# Designing a minibinder against a MarR family regulator

The surface this binder covers has three parts: a loop rich in proline and other nonpolar residues, a helix lined with arginines, and a neighboring patch where greasy side chains sit among charged ones. It belongs to a MarR family transcriptional regulator from Cupriavidus, and the binder is a 77-residue pair of helices.

Target sequence: MATSGTKRATKDVDQAAGHEAANPMPIRIPYLIGRTDRIVKRRLTEALAPHGITLPFFTAMSVLQARGSLSNAQLAERSFMSPQSANEIVKMMETKGWIVREADPTHGRVVKLSLTENARALLARCDETVKKLEAEMLEGIDPQHVDLLRQWLTQCARNLR

Starting binder: MSEEQLKQFEELIEEFLEEHAESFKILFKNFIESMEEAESEEEKKIIIKLFKKELKESKKSFQWQASLLEQSYKENQ

Folding the sequences together gives this model.
């Protein structure tokens, strides 16, 4: 009578047990986005501090530089700020001499904000610092994957609008 | 939850706490420096308002992310 095989069952159990313990815990993508955002904001704040500017002001100035001039409401919208936060930032930027208010000659009831020359020079120095930080953040990521990262984050934001 | 998953979760909690502590530290440091640099009471009032808004947003971010970590833990039980 042939002896039948408890031997194979023992071998299979040992192999399965050794490999089933390697199942990592999934981390939710919204958590990763929030964590990355917080770390980037901390590092940007640290990197901008020697220039005498904090992140909310750098953001608002960058938007104004890109657009030339904006109303207070347009600045808030494009900087992803509440209207109240934008009002406080605009007051401080005016006090610091970083912006001027001008009436639109063709629309006399509309007040536009634009950067001063001092603000543009400050922003140029900050841009070099931000470029270095972005390169550090992306270190070790293939350039084609950086392009995909841009696409995926953009699409996620559009899906939730 | 496996032993490996528990170790990963513990590391995630440690990173979460450390990273938030550094963010709060910078927020307070910038507030103090801004107040020391301020030249007028009007500037000080603006700095205080901005600080209060930033602090409130940082606390909400902490609470939001803590809830996501709790949910991840429950989903892996």
């Amino acid at each position: 009578m042939a002896t039948s095989g408890t031997k194979r069952a023992t071998k299979d159990v040992d192999q399965a047990a050794g490999h089933e313990a390697a199942n990592p815990m999934p981390i939710r993508i919204p958590y990763l986005i929030g964590r990355t955002d917080r770390i980037v904001k901390r590092r940007l704040t640290e990197a901008l501090a020697p220039h005498g500017i904090t992140l909310p002001f750098f953001t608002a100035m960058s938007v104004l530089q890109a657009r030339g001039s904006l109303s207070n409401a347009q600045l808030a919208e494009r900087s992803f700020m509440s209207p109240q936060s934008a009002n406080e930032i605009v007051k401080m930027m005016e006090t610091k001499g970083w912006i001027v208010r001008e009436a639109d000659p063709t629309h006399g009831r509309v007040v536009k904000l634009s950067l001063t020359e001092n603000a543009r020079a400050l922003l140029a120095r900050c841009d070099e610092t931000v470029k270095k930080l972005e390169a550090e953040m992306l270190e070790g990521i293939d350039p084609q994957h950086v392009d995909l990262l841009r696409q995926w984050l953009t699409q996620c934001a559009r899906n939730l609008r | 939850m496996s032993e490996e998953q528990l170790k990963q979760f513990e590391e995630l909690i440690e990173e979460f706490l450390e990273e938030h502590a550094e963010s709060f530290k910078i927020l307070f440091k910038n507030f103090i420096e801004s107040m020391e640099e301020a030249e007028s009471e009007e500037e000080k009032k603006i700095i205080i308002k901005l600080f209060k808004k930033e602090l409130k947003e940082s606390k909400k971010s902490f609470q939001w992310q803590a809830s996501l970590l709790e949910q991840s833990y429950k989903e892996n039980q």

Nothing here is measured in a lab: both the structures and the effect of each swap are computed predictions. A script chooses the swaps, and each variant is built on and compared with the parent, the best design so far.

Variant 1. Q65F replaces a second-helix glutamine that lies against the target's Y31 and G34 and hydrogen bonds to its R38. In terms of predicted binding, this is a large step backward. The model finds no convincing placement for the binder. A rigid ring may be too bulky so close to the target's helix, and it cannot replace the amide's hydrogen bonding.

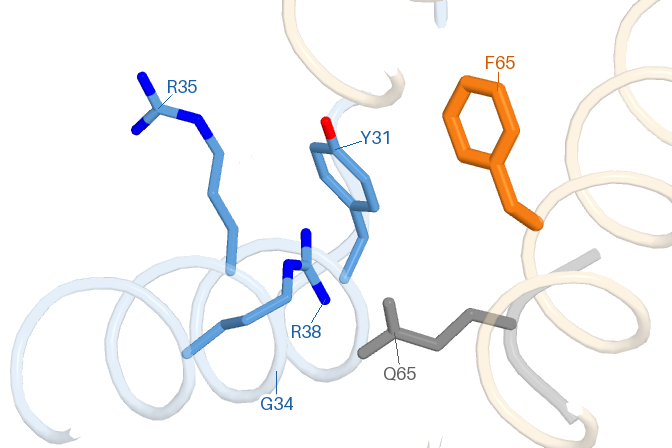
Q65F beside the target's Y31, G34, R35 and R38, with the old side chain gray, the new one orange and target residues blue. In every panel, a dashed line is a polar contact in that particular model; the text counts only contacts that most of the models share.

Variant 2. N76H changes a residue near the binder's C-terminus that touches the target's M25. The swap is predicted to leave binding about unchanged. Histidine keeps that contact and also reaches the target's P26, apparently to little benefit. The parent stays.

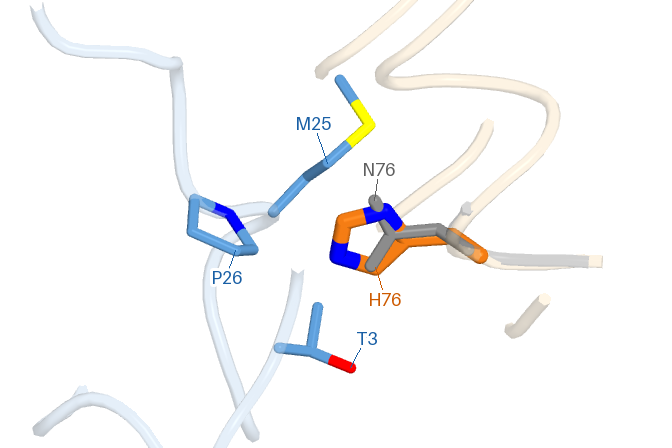
N76H near the target's T3, M25 and P26, with the old binder overlaid on the new pose.

Variant 3. E22Q+E43L removes two acids, the first resting on the target's R42 and the second on its M92 and T95. For binding, the pair is expected to be detrimental. Both replacements keep those neighbors, and Q22 hydrogen bonds to R42. The target's R38 gains the binder's S61 as a partner but loses its bonds to E19 and Q65. Removing negative charge from a binder facing so many arginines may be costly, though neither swap is isolated.

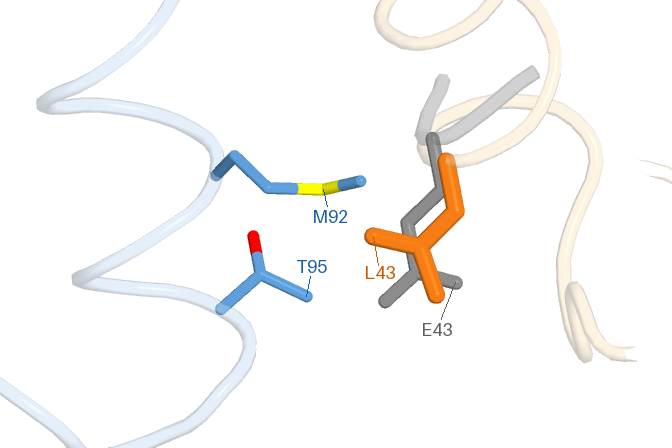
E43L beside the target's M92 and T95.

Variant 4. L68V shortens a second-helix leucine that sits against the target's P30 and Y31. Modelled binding falls below the parent's. Valine touches the target's Y31 and R28 but no longer P30. Its short, branched shape probably fits less well, and it is also less suited to a helix.

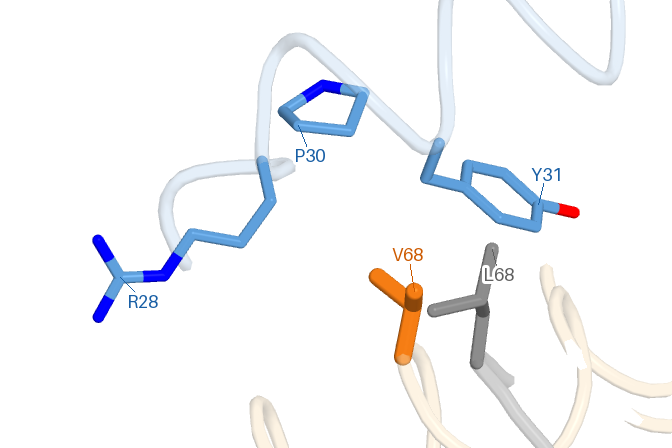
L68V with the target's R28, P30 and Y31.

Variant 5. E19A trims a first-helix glutamate that forms salt bridges with the target's R35 and R38 and touches its I39. The swap is predicted to weaken binding. Alanine retains only a contact with R38, suggesting that this position needs glutamate's reach, its charge or both.

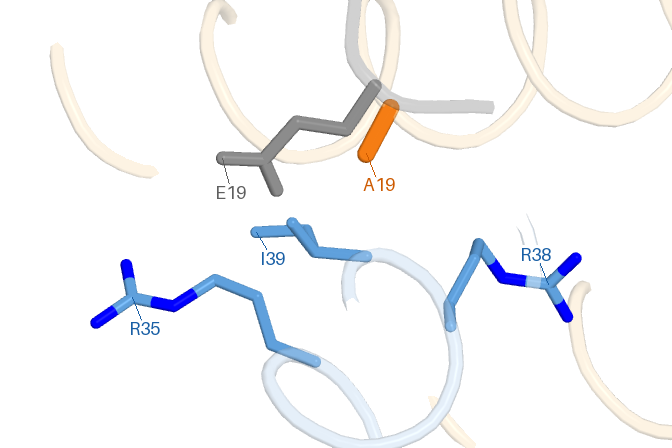
E19A with the target's R35, R38 and I39.

Variant 6. E22Y+E75L replaces the glutamate against the target's R42 and another that pairs with its R28. The computed effect on binding is unfavorable. Y22 stays on R42 and hydrogen bonds to the target's E46, while L75 only grazes R28. The lost salt bridge is a plausible cause, but the tyrosine could also contribute.

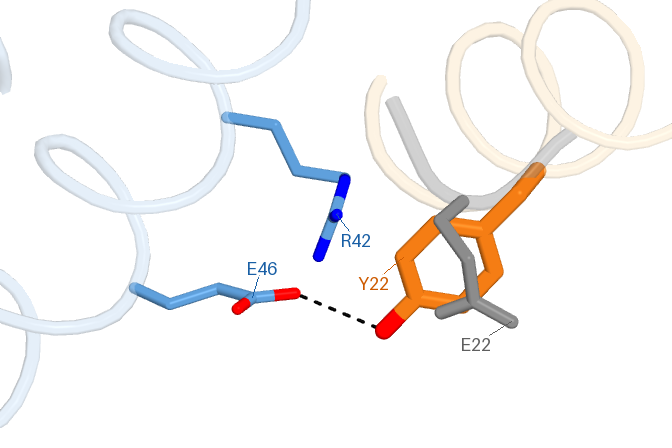
E22Y beside the target's R42 and E46.

Variant 7. H20P+S23Y+L50W alters two binder residues touching the target's R38, with H20 hydrogen bonding to it, and a leucine nestled among the target's F57, E88 and I89. In predicted binding, this is a major setback. No reliable complex emerges. Proline could disrupt the first helix and either aromatic ring could crowd the interface, so blame cannot be assigned.

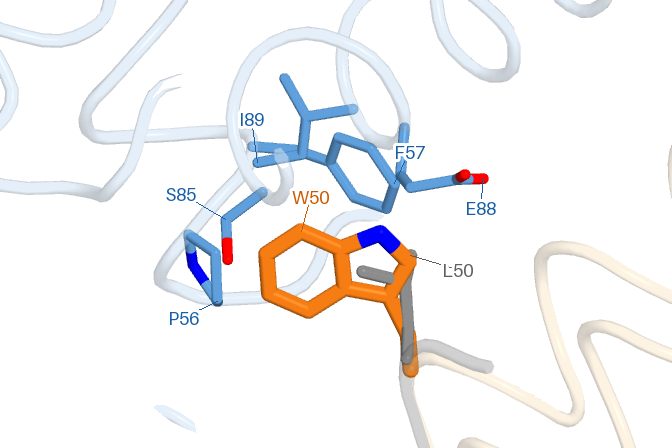
L50W among the target's P56, F57, S85, E88 and I89.

Variant 8. L12F+E19L+L50Y changes a leucine against the target's I27 and Y31, the glutamate bridging its R35 and R38, and the leucine beside its F57. The set is predicted to weaken binding sharply. The model cannot settle on a bound arrangement. Losing E19's charge fits the alanine result, although the two larger rings may matter as much.

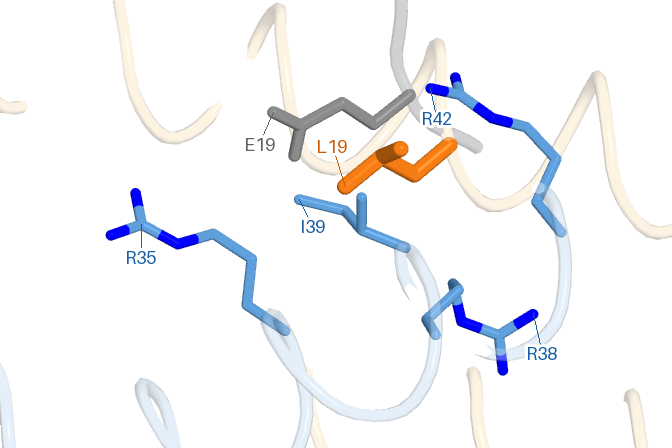
E19L with the target's R35, R38, I39 and R42.

Variant 9. E15W replaces a first-helix glutamate that forms a salt bridge with the target's R35. The swap is expected to hurt binding. The binder's placement is too uncertain to read new contacts, but a large ring may be a poor substitute for a slim polar partner to the arginine.

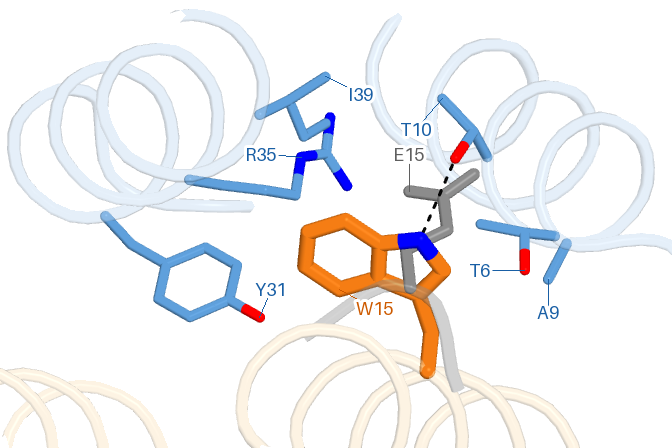
E15W near the target's Y31, R35 and I39, with its T6, A9 and T10 also shown.

Variant 10. E33K+K49S changes a first-helix residue with no lasting target contact and a second-helix lysine that pairs with the target's E88 but also sits near its K91. In terms of predicted binding, this is an improvement. K33 hydrogen bonds to the backbone of the target's A49, and S49 to its E88. The added bond, relief of repulsion from K91, or both could explain the gain. This becomes the parent.

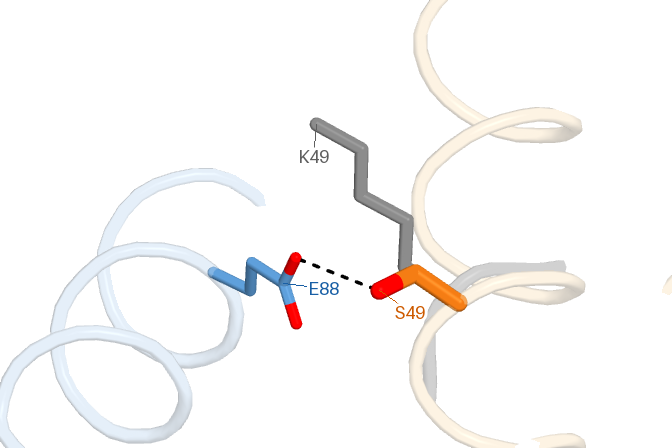
K49S beside the target's E88.

Variant 11. E15Q+I26V+S58G alters the glutamate paired with the target's R35, an isoleucine against its R42, T45 and E46, and a serine with no regular target contact. The combination is predicted to strengthen binding. Q15 lies along R35 and hydrogen bonds to it, V26 keeps the same neighbors, and G58 stays out of contact. These contacts do not single out a cause, though a charge at position 15 appears dispensable. All three swaps carry forward.

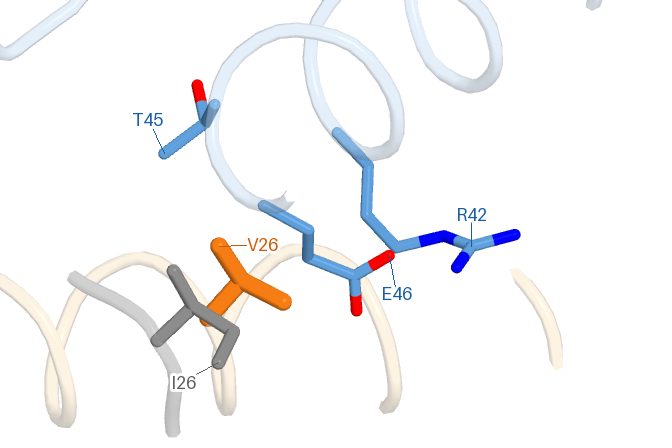
I26V against the target's R42, T45 and E46.

Variant 12. E22Y+I47R changes the glutamate on the target's R42 and an isoleucine on its M92. For modelled binding, the pair is detrimental. Both contacts persist, but R47 brings positive charge near the target's K96. Repulsion may contribute, although the binder's E43 now pairs with that lysine, and E22Y has appeared in a weaker prediction before.

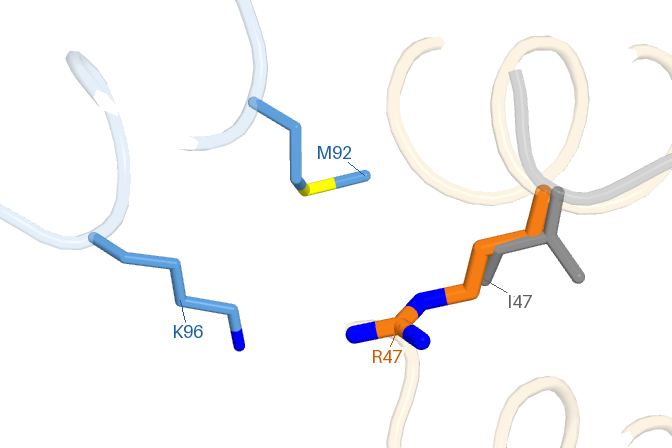
I47R near the target's M92 and K96.

Variant 13. L68K puts a charge in place of the leucine that, in this parent, rests on the target's Y31. Predicted binding drops far below the parent's. Lysine still touches Y31, but the binder's F16 loses that ring and its E19 shifts from the target's R35 to R42. Together with the valine result, this suggests that both leucine's shape and its nonpolar character matter.

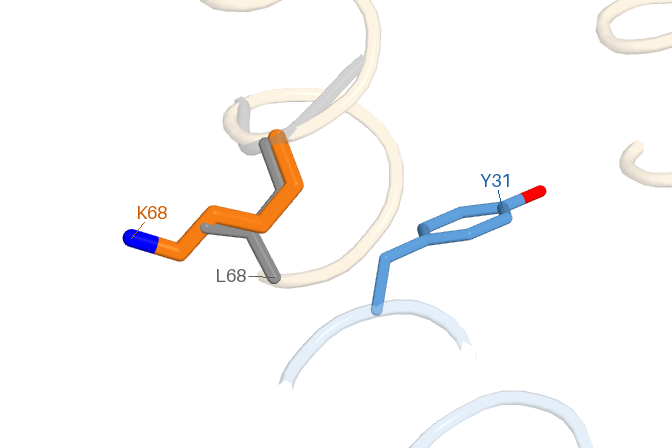
L68K beside the target's Y31, with the old binder overlaid on the new pose.

Variant 14. Q65V replaces the glutamine that touches the target's Y31 and G34, here hydrogen bonding to the Y31 backbone and to R38. The swap is predicted to weaken binding greatly. Valine makes no sustained contact with the target. Since phenylalanine also fares badly, the site seems to need a slender side chain with a polar tip.

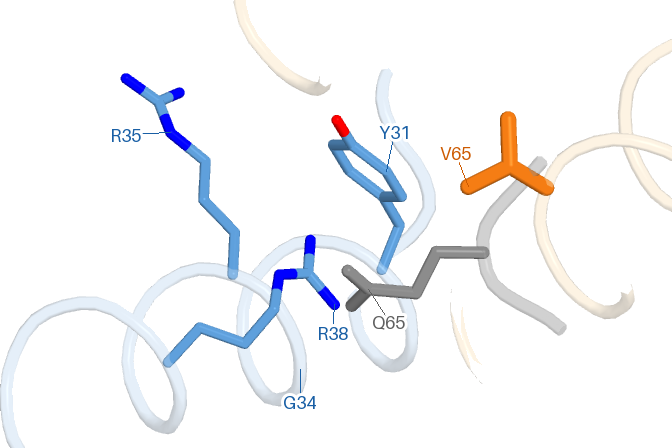
Q65V with the target's Y31, G34, R35 and R38.

Variant 15. Q5I+I47V+N76P changes binder residues that touch, respectively, the target's N23, its M92 and, lightly, its M25 and P26. The expected effect on binding is harmful. I5 meets the target's P24, P76 just brushes it, and V47 nearly loses M92. Thinner packing at M92 could be responsible, as could proline at the helix end.

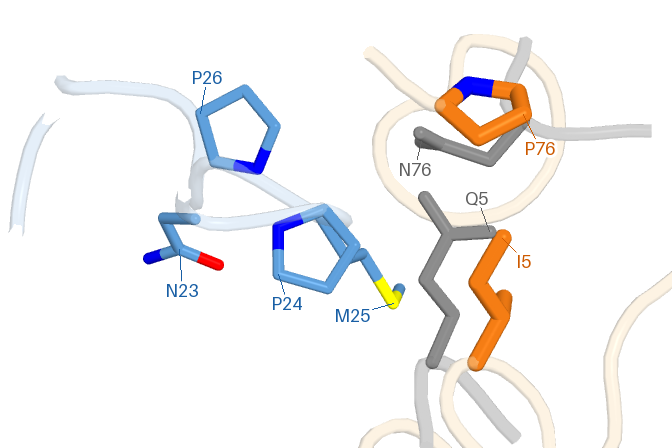
Q5I and N76P along the target's N23, P24, M25 and P26.

Variant 16. V26H+S34M+E54H changes the valine against the target's R42, T45 and E46, plus residues that skim its T54 and P56. In computed binding, this is a large step backward. H26 loses T45 but hydrogen bonds to E46, while M34 and H54 make fuller contact with T54 and P56. The contacts do not explain so large a loss.

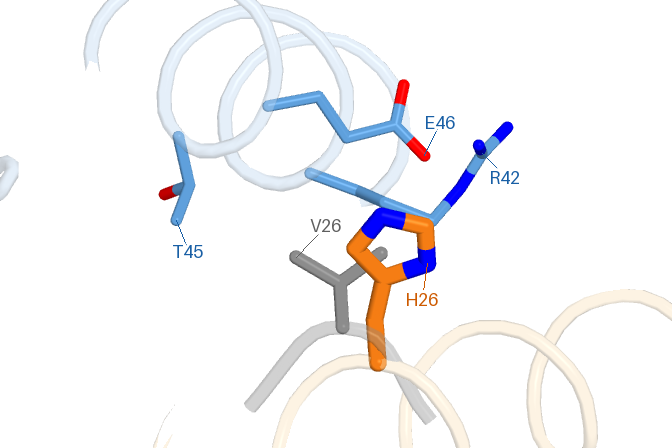
V26H beside the target's R42, T45 and E46.

Variant 17. E54V+L68Q swaps the glutamate at the edge of the target's P56 and the leucine on its Y31. The pair is predicted to weaken binding. Both replacements keep similar contacts, but the binder's F16 leaves Y31 and its Q15 and E19 lose packing against the target's R35. This resembles L68K and points to position 68, though E54V may share the cost.

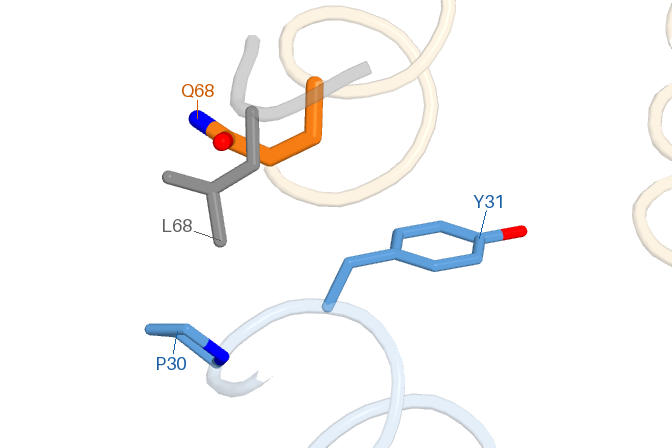
L68Q with the target's P30 and Y31.

Variant 18. S72L enlarges a second-helix serine that only just reaches the target's M25 and P26. For predicted binding, the swap is beneficial. Leucine settles against M25, as do the binder's M1 and Q5, so better burial of this methionine is the likely reason. The binder's Q65 moves its backbone hydrogen bond from the target's Y31 to G34, and both Q65 and E19 give up their bonds to R38. This becomes the parent.

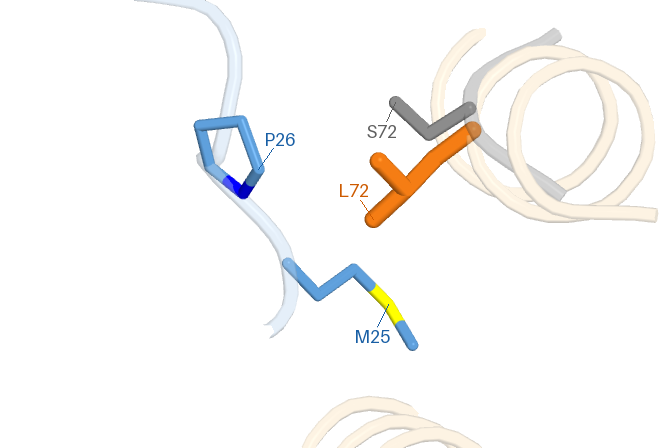
S72L beside the target's M25 and P26.

Variant 19. E42W replaces a second-helix glutamate that lies along the target's K91 and forms a salt bridge with it. Modelled binding is worse than the parent's. Tryptophan touches the target's K91 and T95, but the extra surface apparently does not repay the lost charge pairing.

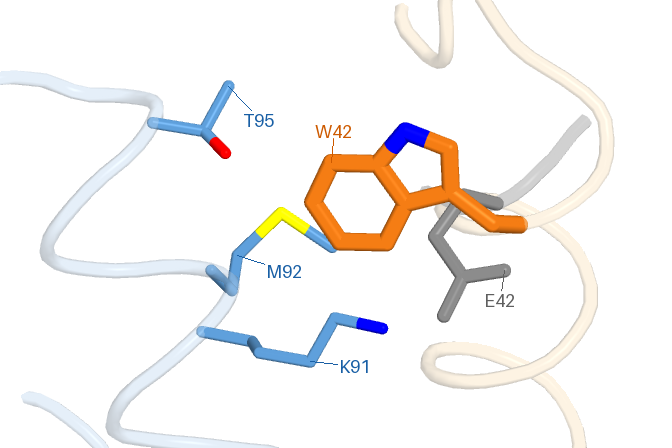
E42W near the target's K91, M92 and T95.

The best design is variant 18, carrying E15Q+I26V+E33K+K49S+S58G+S72L. It is predicted to bind far better than the starting design, with a confidently modelled interface.

Final binder: MSEEQLKQFEELIEQFLEEHAESFKVLFKNFIKSMEEAESEEEKKIIISLFKKELKEGKKSFQWQASLLEQLYKENQ

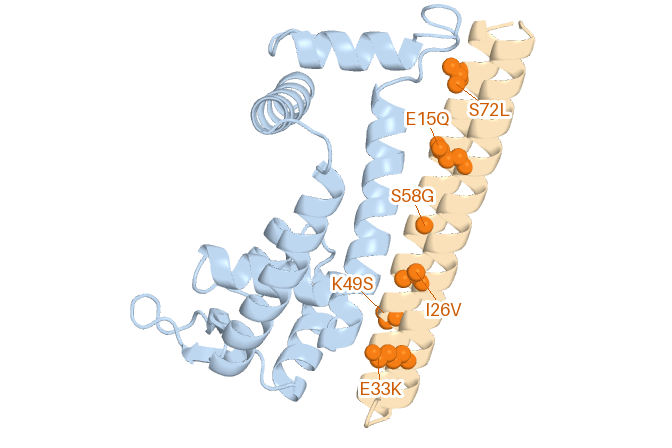
The final complex, with the target pale blue, the binder pale orange and side chains that differ from the start as orange spheres.

So what does this target want? Around its M25 and Y31, the predictions favor nonpolar cover, with leucine at binder positions 68 and 72. Beside them, binder position 65 favors glutamine, which can reach the target's backbone, over either a ring or a short greasy side chain.

Along the arginine-rich helix, the predictions favor glutamate at binder position 19 and accept glutamate or glutamine at 15, both facing the target's R35. Isoleucine or valine serves at binder position 26. The binder's E22 and E75, facing the target's R42 and R28, look worth keeping, although they are only changed in combination.

On the neighboring patch, the predictions favor the binder's E42 opposite the target's K91, and the binder's K33 and S49 as a pair. The binder's I47 and L50 cover the target's M92, F57 and I89, and every combination that changes them is predicted to bind worse.

The predictions argue against bulky rings at binder positions 15, 42 and 65, a shorter or charged residue at 68 and, more tentatively, positive charge near the target's lysines. They favor added nonpolar bulk where a small residue leaves a greasy target side chain exposed.